# Fitting an antibody to a DUF1801 protein

How do you bind a surface that offers both charge and grease? Our target, a DUF1801 domain-containing protein from a Verrucomicrobiota bacterium, presents acidic and basic side chains alongside a nonpolar patch. A binder has to cover that patch and also replace the water it strips from polar groups.

Here is the target: MNRDFESIFASLREILRRHSKNLTVTEDTPTRYTLNGGKHPTHKTPVDIAWIHIGKNYVSFHHMGVYGCERLRESLSPALKARMQGESCFNFKKPDEALFKELDQMTVHGFAAFRKAGHL

And here is our starting antibody Fv: VH: EVQLVESGGGLVKPGGSLRLSCAASGFTFSDYAMNWVRQAPGKGLEWVGRIGREFFDYPTDYAAPVKGRFTISRDDSKNTLYLQMNSLKSEDTAVYYCTTRGRDRYSNSYFAYWGQGTLVTVSS VL: QSVLTQPPSVSGAPGQRVTISCTGSSSILGGFGPIYWYQQLPGTAPKLIIYGNDRRPSGVPDRFSASKSGPSASLAITGLQAEDEADYYCQSNDGPSTNSLVFGTGTKVTVL

In silico complex, binder last:
């Protein structure tokens, strides 16, 4: 049991919960939180657009708006980019208030980019 | 100036083994995921595999045709990427490139920096 | 298994416009993932010419442009020049939670 992971998860869940208006929460467990309600670019069916998962080695935060938007990825601080694995996943081993504040701002911009592109 | 220099290619018989190296310079090697891409003579590009950063405990991913036969590793203290190739087949004959991403050091989705390639020929 | 399909060849006269299509399944091109383009001159390593669907790295002429719409992506070369004769590859991730990458089948551009 890792108390830092529970604290990280709680902080990250609050980021997504604050921005969940008009979205569907499809997972809400002690270890998983998932927002659905994006529009698949081709099929136009509802898809998951952001989620959080407590894993073995870190807590992962996923945002599909970051995956699809190179300008948003380029704008992130070096410290936040250092937590990226792949193109849309941010992994944390310790709480970091400054990074979580930036992640909150990134989440807003990612959803705005999706809305502009017709995926929300 | 970013440089990636592959070495270790050569002629090897089917079933044999070969180890490729890629010496990196001009960037902070440990901040980048590294990839191998190959190209058979007269054919297209084929992704071989990737190794991630120490922060994520060096995760590896492989294309299906090489999984179980090839192993990617890295030594960050020597700025060197490796490809261990075992149980080689004639279809592994290709120029092997090491590659990494461009301006954003931590993403691994595209390949801005490429080495010159090293030829591996698997023939009896 | 996942394939990005390109025409084997396209051709044009100097000064003209050519386009290269790249099509794949909805799990590759039809998803959220960006697409990338590479130029490979004869006997050389590939060179990145488009990233993030439509962005050019520094040093790539603005006569190269690209777009992505649903399951389709396209590279355009305007003002075609002799040095543009090369092989061109698209590339993306193999699915939305990707651990692997996929290249297109390649297109040879011939300048007539």
């Amino acid at each position: 049991m890792n108390r830092d992971f529970e604290s990280i998860f709680a902080s990250l869940r609050e980021i997504l919960r604050r921005h969940s208006k008009n979205l569907t929460v499809t997972e809400d467990t002690p270890t998983r939180y998932t927002l659905n309600g994006g529009k698949h670019p081709t099929h136009k069916t509802p898809v998951d657009i952001a989620w959080i998962h407590i894993g073995k080695n870190y807590v992962s935060f996923h945002h599909m708006g970051v995956y699809g938007c190179e300008r948003l990825r380029e704008s992130l601080s070096p410290a936040l980019k250092a937590r990226m694995q792949g193109e849309s996943c941010f992994n944390f081993k310790k709480p970091d208030e400054a990074l979580f504040k930036e992640l909150d701002q990134m989440t807003v911009h990612g959803f705005a980019a999706f809305r502009k592109a017709g995926h929300l | 100036e970013v440089q990636l220099v592959e070495s270790g290619g050569g002629l090897v018989k089917p079933g044999g083994s070969l180890r490729l190296s890629c010496a990196a310079s001009g960037f902070t090697f440990s901040d980048y995921a590294m990839n191998w891409v190959r190209q058979a003579p007269g054919k297209g590009l084929e992704w071989v595999g990737r190794i991630g950063r120490e922060f994520f405990d060096y995760p590896t991913d492989y294309a299906a045709p090489v999984k179980g036969r090839f192993t990617i590793s890295r030594d960050d203290s020597k700025n060197t990427l490796y490809l261990q190739m075992n149980s080689l087949k004639s279809e592994d004959t290709a120029v092997y490139y090491c590659t990494t991403r461009g301006r954003d050091r931590y993403s691994n989705s595209y390949f801005a920096y490429w080495g010159q390639g090293t030829l591996v020929t698997v023939s009896s | 298994q996942s394939v990005l399909t390109q025409p084997p060849s396209v051709s044009g006269a100097p000064g003209q416009r050519v386009t290269i299509s790249c099509t794949g399944s909805s799990s590759i091109l039809g998803g959220f993932g960006p697409i990338y383009w590479y130029q490979q001159l004869p006997g050389t390593a590939p060179k990145l010419i488009i990233y993030g669907n439509d962005r050019r790295p520094s040093g790539v002429p603005d006569r190269f442009s690209a777009s992505k719409s649903g399951p389709s992506a396209s590279l355009a070369i305007t003002g075609l020049q002799a040095e543009d004769e090369a092989d061109y590859y698209c590339q993306s991730n193999d699915g939305p939670s990707t651990n692997s990458l996929v290249f297109g089948t390649g297109t040879k551009v011939t300048v007539l």

Every structure and binding effect we discuss is predicted by computation, and none is measured at the bench. Antibody residues are marked VH or VL and numbered sequentially along each chain, without an antibody numbering scheme.

At the outset, VH CDR-H2 lies against the target stretch from A82 to Q85, VL CDR-L2 faces target E70 and E74, and VL F32 rests among target P41, V47, M64, F114 and H119. We compare each mutant with the current lead, beginning with this design. Mutations come in pairs, so an outcome belongs to the pair, and our explanations are inferences.

## The heavy-chain loops

We begin with VH F56D + VL T98S, which the calculation strongly favors. VH F56, in CDR-H2, lies across target Y58, R83, M84, Q85 and N91. Aspartate gives up much of that packing, but keeps Q85 and hydrogen-bonds to N91, against which VH F55 now packs too. This largely polar spot may suit a small hydrogen-bond acceptor better than a ring. In CDR-L3, VL T98 only grazes target Y67 and E87, and serine makes no lasting contact. This mutant becomes the current lead.

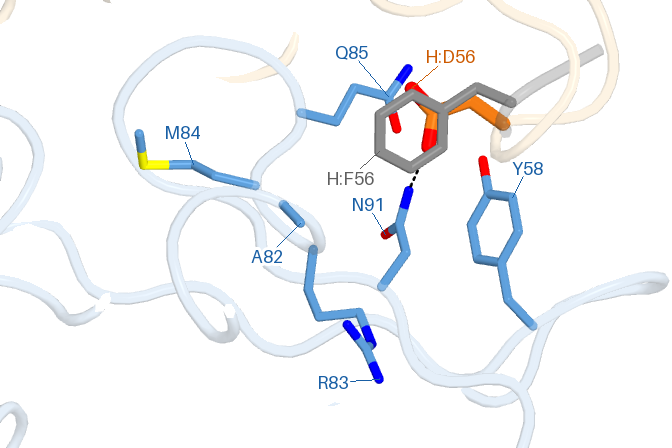
VH F56D near target Y58, A82 to Q85 and N91, with the old side chain in gray, the new one in orange and target residues in blue. Only one of the repeated predictions is pictured each time, with dashes for its possible hydrogen bonds; the text goes by what most predictions agree on, which may be fewer bonds.

Next is VH R53K + VH R103Y, and it is favored by the calculation. At VH 53, arginine hydrogen-bonds to the backbone of target A82 and M84, while lysine keeps only M84. In CDR-H3, VH R103 forms salt bridges with target E70 and E74 and packs against E74 and K81. Tyrosine preserves the packing and hydrogen-bonds to E70, perhaps benefiting from having no positive charge beside K81. Elsewhere in the loop, VH R101 gains a salt bridge to target E87, while contacts with target P78 disappear. We carry both mutations forward, so the current lead has VH K53, D56 and Y103 with VL S98.

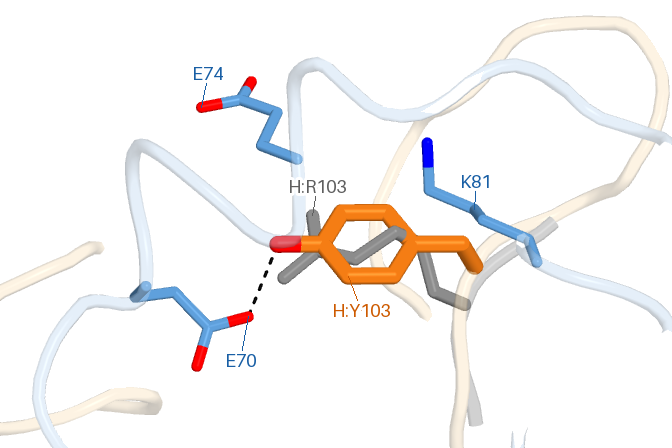
VH R103Y with target E70, E74 and K81.

Now take VH F55E + VH N108W. The calculation strongly disfavors it. In the current lead, VH F55 packs against target R83, N91 and K93, and its backbone hydrogen-bonds to K93. VH N108, in CDR-H3, hydrogen-bonds to target K81 and the backbone of E74. The mutant has no reliably predicted binding mode, so we cannot describe new contacts. Losing a packing ring while crowding a small polar site is a plausible cause. The current lead stands.

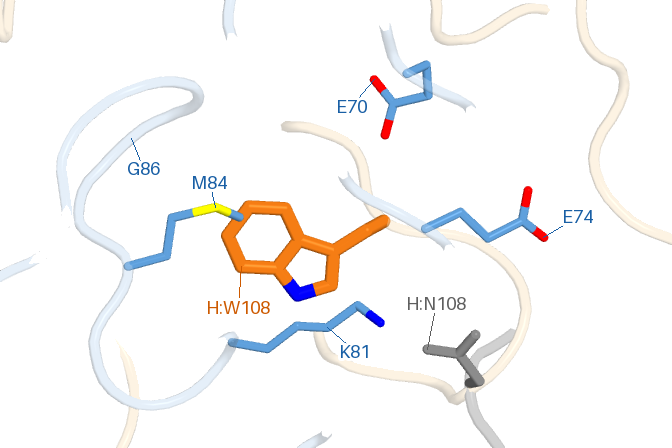
VH N108W laid onto the earlier design's pose, with target E70, E74, K81, M84 and G86.

VH K53R + VH Y103S also comes out strongly disfavored. Arginine recovers its hydrogen bond to the target A82 backbone, but serine at VH 103 has no steady hold on the target. The salt bridges from VH R101 to target E87 and from VH D57 to target K93 go as well, and new hydrogen bonds elsewhere do not compensate. Since an earlier lead accommodates VH R53, suspicion falls on the missing tyrosine. We keep neither mutation.

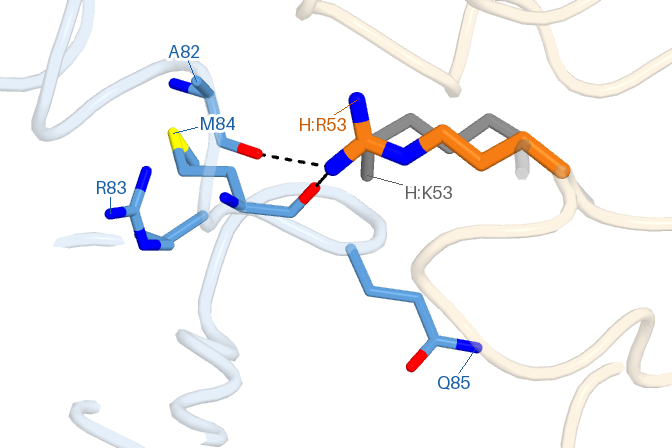
VH K53R beside target A82, R83, M84 and Q85.

## The light-chain loops and the target helix

Moving to CDR-L1, we try VL P34E + VL Y36E, and the calculation comes down heavily against it. VL P34 packs on target Y67 and E87, and VL Y36 hydrogen-bonds to E87. Glutamate at VL 34 instead lies along target G68, C69 and E70, with a hydrogen bond to the E70 backbone and a salt bridge to R73. Glutamate at VL 36 finds no partner, and VL N93 loses its bond to target Y67. Even with a new salt bridge, adding acids near target E70 and E87 is probably costly. The current lead is unchanged.

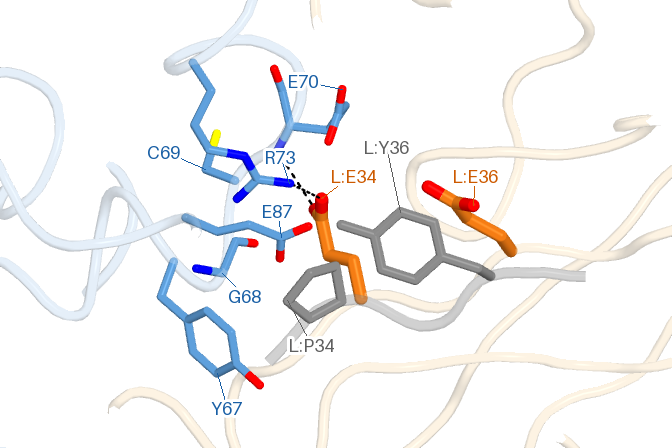
VL P34E + VL Y36E with target Y67 to E70, R73 and E87.

With VL G30R + VL N93A, the result is strongly disfavored. The backbone of VL G30 hydrogen-bonds to target T42, whereas arginine loses that bond and merely brushes H40 and P41. Glycine may permit a loop shape that larger residues resist. In CDR-L3, VL N93 hydrogen-bonds to target Y67 and E87, which an alanine side chain cannot do. VH N108 also loses its hydrogen bonds, and we set this mutant aside.

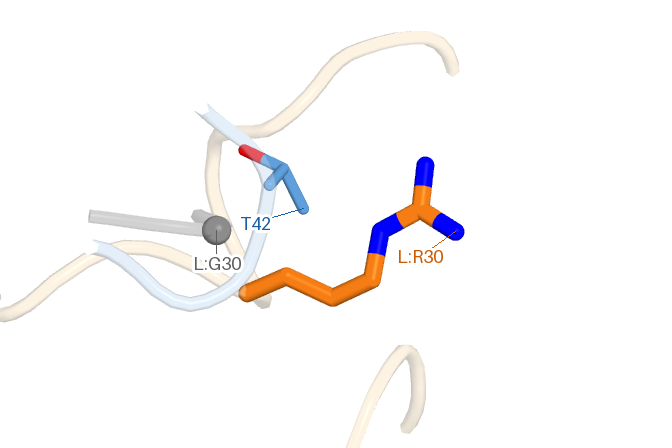
VL G30R next to target T42.

The calculation disfavors VH Y103V + VL R55K. Valine still packs on target E74, but lacks the reach and the hydroxyl that let tyrosine engage K81 and E70. In CDR-L2, lysine at VL 55 keeps arginine's packing on target E70 and remains near the like charge of R71, yet loses the salt bridge to E74. Both mutations thus appear to loosen the hold on the same acidic pair. Neither is retained.

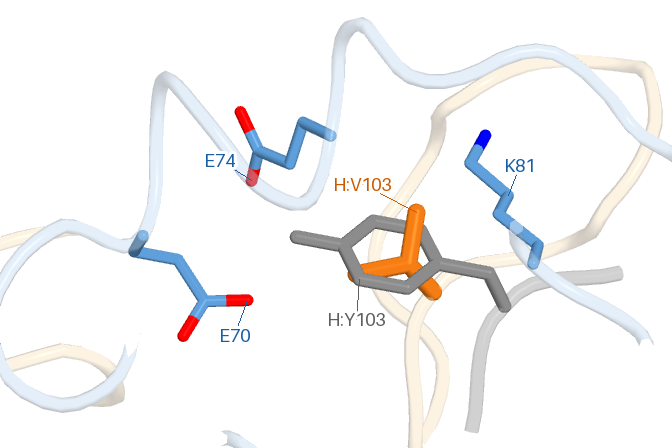
VH Y103V facing target E70, E74 and K81.

What about VL G30Q + VL P34K? It is strongly disfavored by the calculation. No dependable pose emerges, so we know only what is replaced: the glycine bonded to target T42 and the proline against target Y67 and E87. These residues have unusual backbone preferences, and they flank VL F32, so exchanging them may reshape the loop that presents its ring. We stay with the current lead.

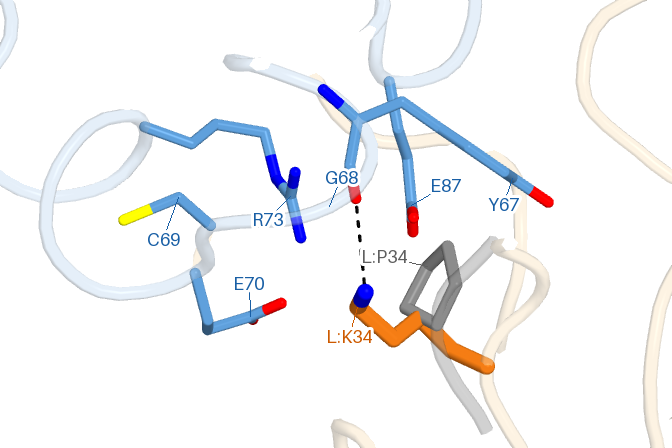
VL P34K with target Y67 to E70, R73 and E87.

For VL N53Y + VL R55K, the verdict is disfavored. In CDR-L2, VL N53 hardly reaches target G68, while tyrosine packs on it and hydrogen-bonds to the backbone of Y67 and G68. This time lysine at VL 55 keeps both the packing on target E70 and the salt bridge to E74. The contacts look richer and do not explain the outcome. The current lead holds.

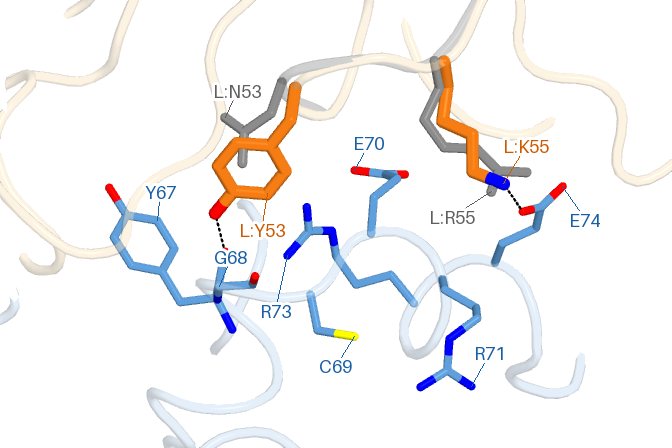
VL N53Y + VL R55K along target Y67 to R71, R73 and E74.

## Around target E87 and the neighboring loops

VH Y110A + VL Y36F is disfavored by the calculation. VH Y110, in CDR-H3, has only a glancing contact with target E70, and alanine has no steady one. Phenylalanine at VL 36 keeps the ring but lacks the hydroxyl that bonds to target E87. VH Y103 gains contacts with target R73, while VH N108 loses its hydrogen bonds and VL N93 lets go of target Y67. The hydroxyl may matter, though VH Y110 could also support the loop from within. We drop the pair.

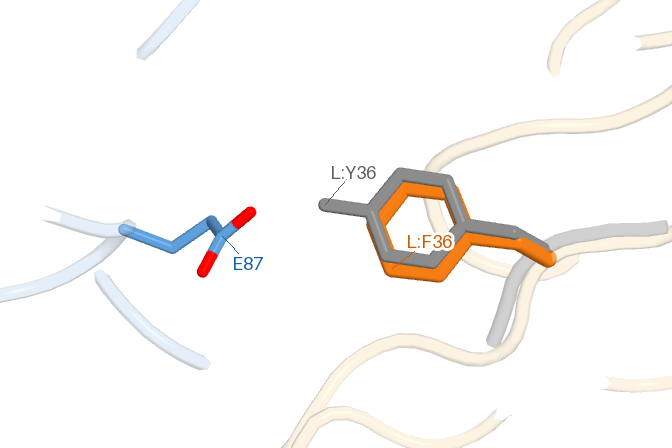
VL Y36F beside target E87.

We turn to VH R101T + VL S97W, which the calculation disfavors by a wide margin. The complex cannot be modelled with confidence. Threonine cannot reproduce the salt bridge from VH R101 to target E87, and tryptophan adds bulk in CDR-L3 where serine has no stable target contact. Either could be responsible, and neither goes forward.

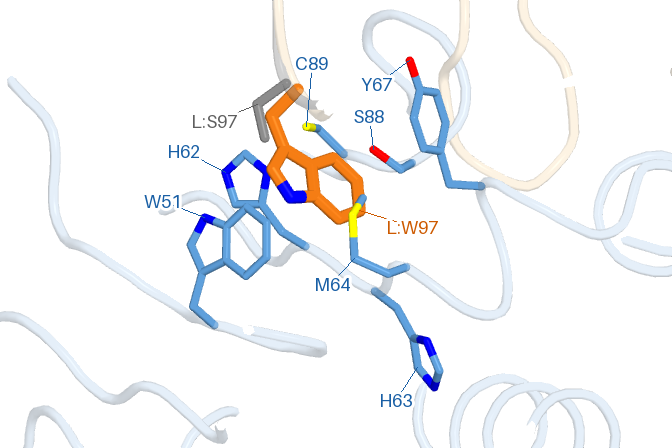
VL S97W laid onto the earlier design's pose, with target W51, H62, H63, M64, Y67, S88 and C89.

Back in CDR-H2, VH F55E + VH P59S proves strongly disfavored. You might expect glutamate to pair with target R83 or K93, but it makes no sustained contact. Serine at VH 59 loses proline's faint touch on target Q85. The neighbors let go too: VH K53 from target M84, and VH D56 from target Q85 and N91. The ring of VH F55 may seat this loop, with the proline perhaps stiffening it. We keep the current lead.

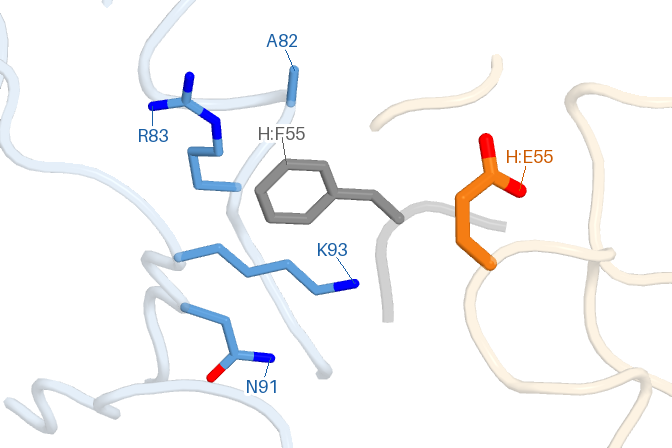
VH F55E among target A82, R83, N91 and K93.

The pair VL Y36L + VL S97Y is disfavored. Tyrosine at VL 97 reaches fresh surface, hydrogen-bonding to target D48 and packing on W51. Leucine at VL 36, however, loses target E87, and VL N93 loses its bond to target Y67, as it does with glutamate or phenylalanine at VL 36. That pattern suggests VL Y36 helps organize this polar cluster. Both mutations are left behind.

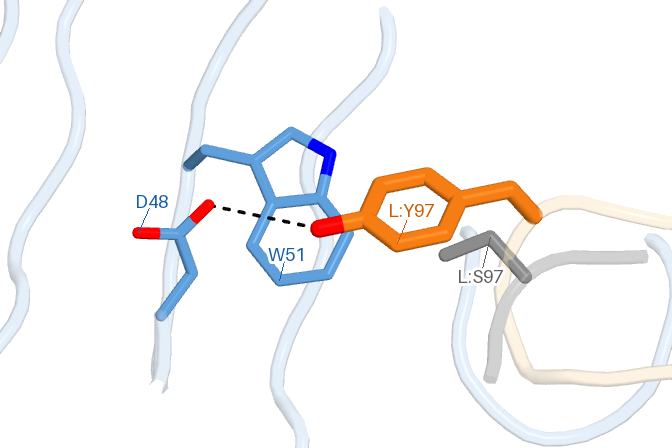
VL S97Y with target D48 and W51.

## Where CDR-H3 meets the light chain

Consider VH Y103G + VL N93S, a mutant the calculation strongly disfavors. Glycine gives up tyrosine's contacts with target E70, E74 and K81, and the hydrogen bonds of VH N108 vanish with them. Serine at VL 93 still bonds to target Y67 but no longer to E87, presumably because it is shorter than asparagine. The current lead remains.

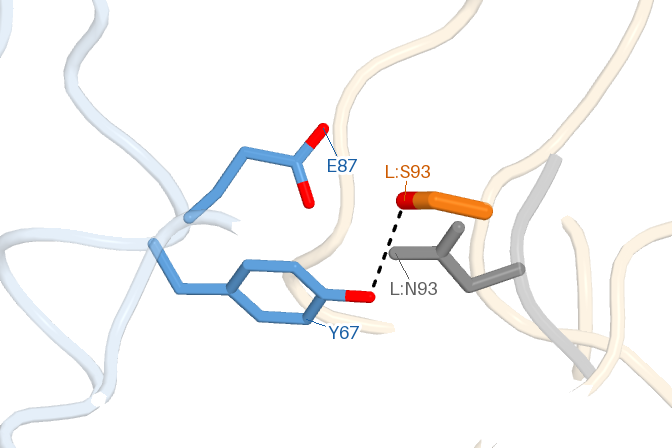
VL N93S with target Y67 and E87.

VH Y103D + VL Y51H is disfavored by the calculation. Aspartate at VH 103 scarcely meets target K81 and may be repelled by E70 and E74. VH N108 again loses its hydrogen bonds. At framework position VL 51, histidine keeps tyrosine's packing on target E70 and adds a hydrogen bond, while VL R55 gains a salt bridge to E70. These gains seem insufficient, and we adopt neither mutation.

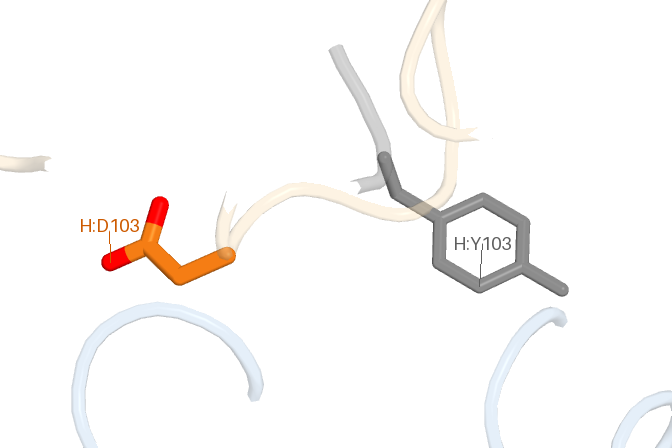
VH Y103D, with the old binder laid onto the new pose and no target residue close enough to draw.

## What this target wants

The best design overall is VH R53K + VH F56D + VH R103Y + VL T98S. The calculation strongly favors it over the start and predicts its interface with confidence.

Its sequence is: VH: EVQLVESGGGLVKPGGSLRLSCAASGFTFSDYAMNWVRQAPGKGLEWVGRIGKEFDDYPTDYAAPVKGRFTISRDDSKNTLYLQMNSLKSEDTAVYYCTTRGYDRYSNSYFAYWGQGTLVTVSS VL: QSVLTQPPSVSGAPGQRVTISCTGSSSILGGFGPIYWYQQLPGTAPKLIIYGNDRRPSGVPDRFSASKSGPSASLAITGLQAEDEADYYCQSNDGPSSNSLVFGTGTKVTVL

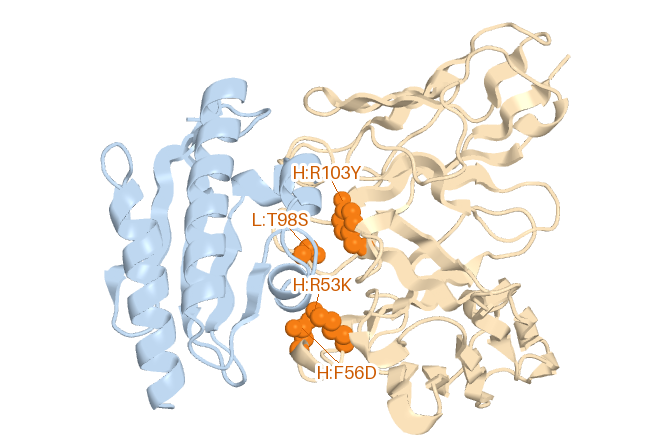
The whole final complex, with the target in pale blue, the binder in pale orange and side chains that differ from the start as orange spheres.

In CDR-H2, the predictions favor an aromatic ring at VH 55 against target R83, N91 and K93, beside a small acceptor at VH 56 for target N91. VH K53 bonds to the target M84 backbone, and VH D57 pairs with target K93.

Along the helix bearing target E70 and E74, they favor a large, neutral hydrogen-bonding ring at VH 103, supported by the amide of VH N108 and the positive charge of VL R55. Target E87 is best served by donors and a countercharge, here VL Y36, VL N93 and VH R101. The nonpolar patch is covered by VL F32, which is never varied, and the predictions favor keeping VL G30 and P34 on either side of it.

With the caveat that no mutation is tested alone, the predictions argue against shrinking VH 103, putting glutamate at VH 55, adding acids near target E70 and E87, or removing the partners of E87. They favor preserving this connected polar network over trading parts of it for new contacts.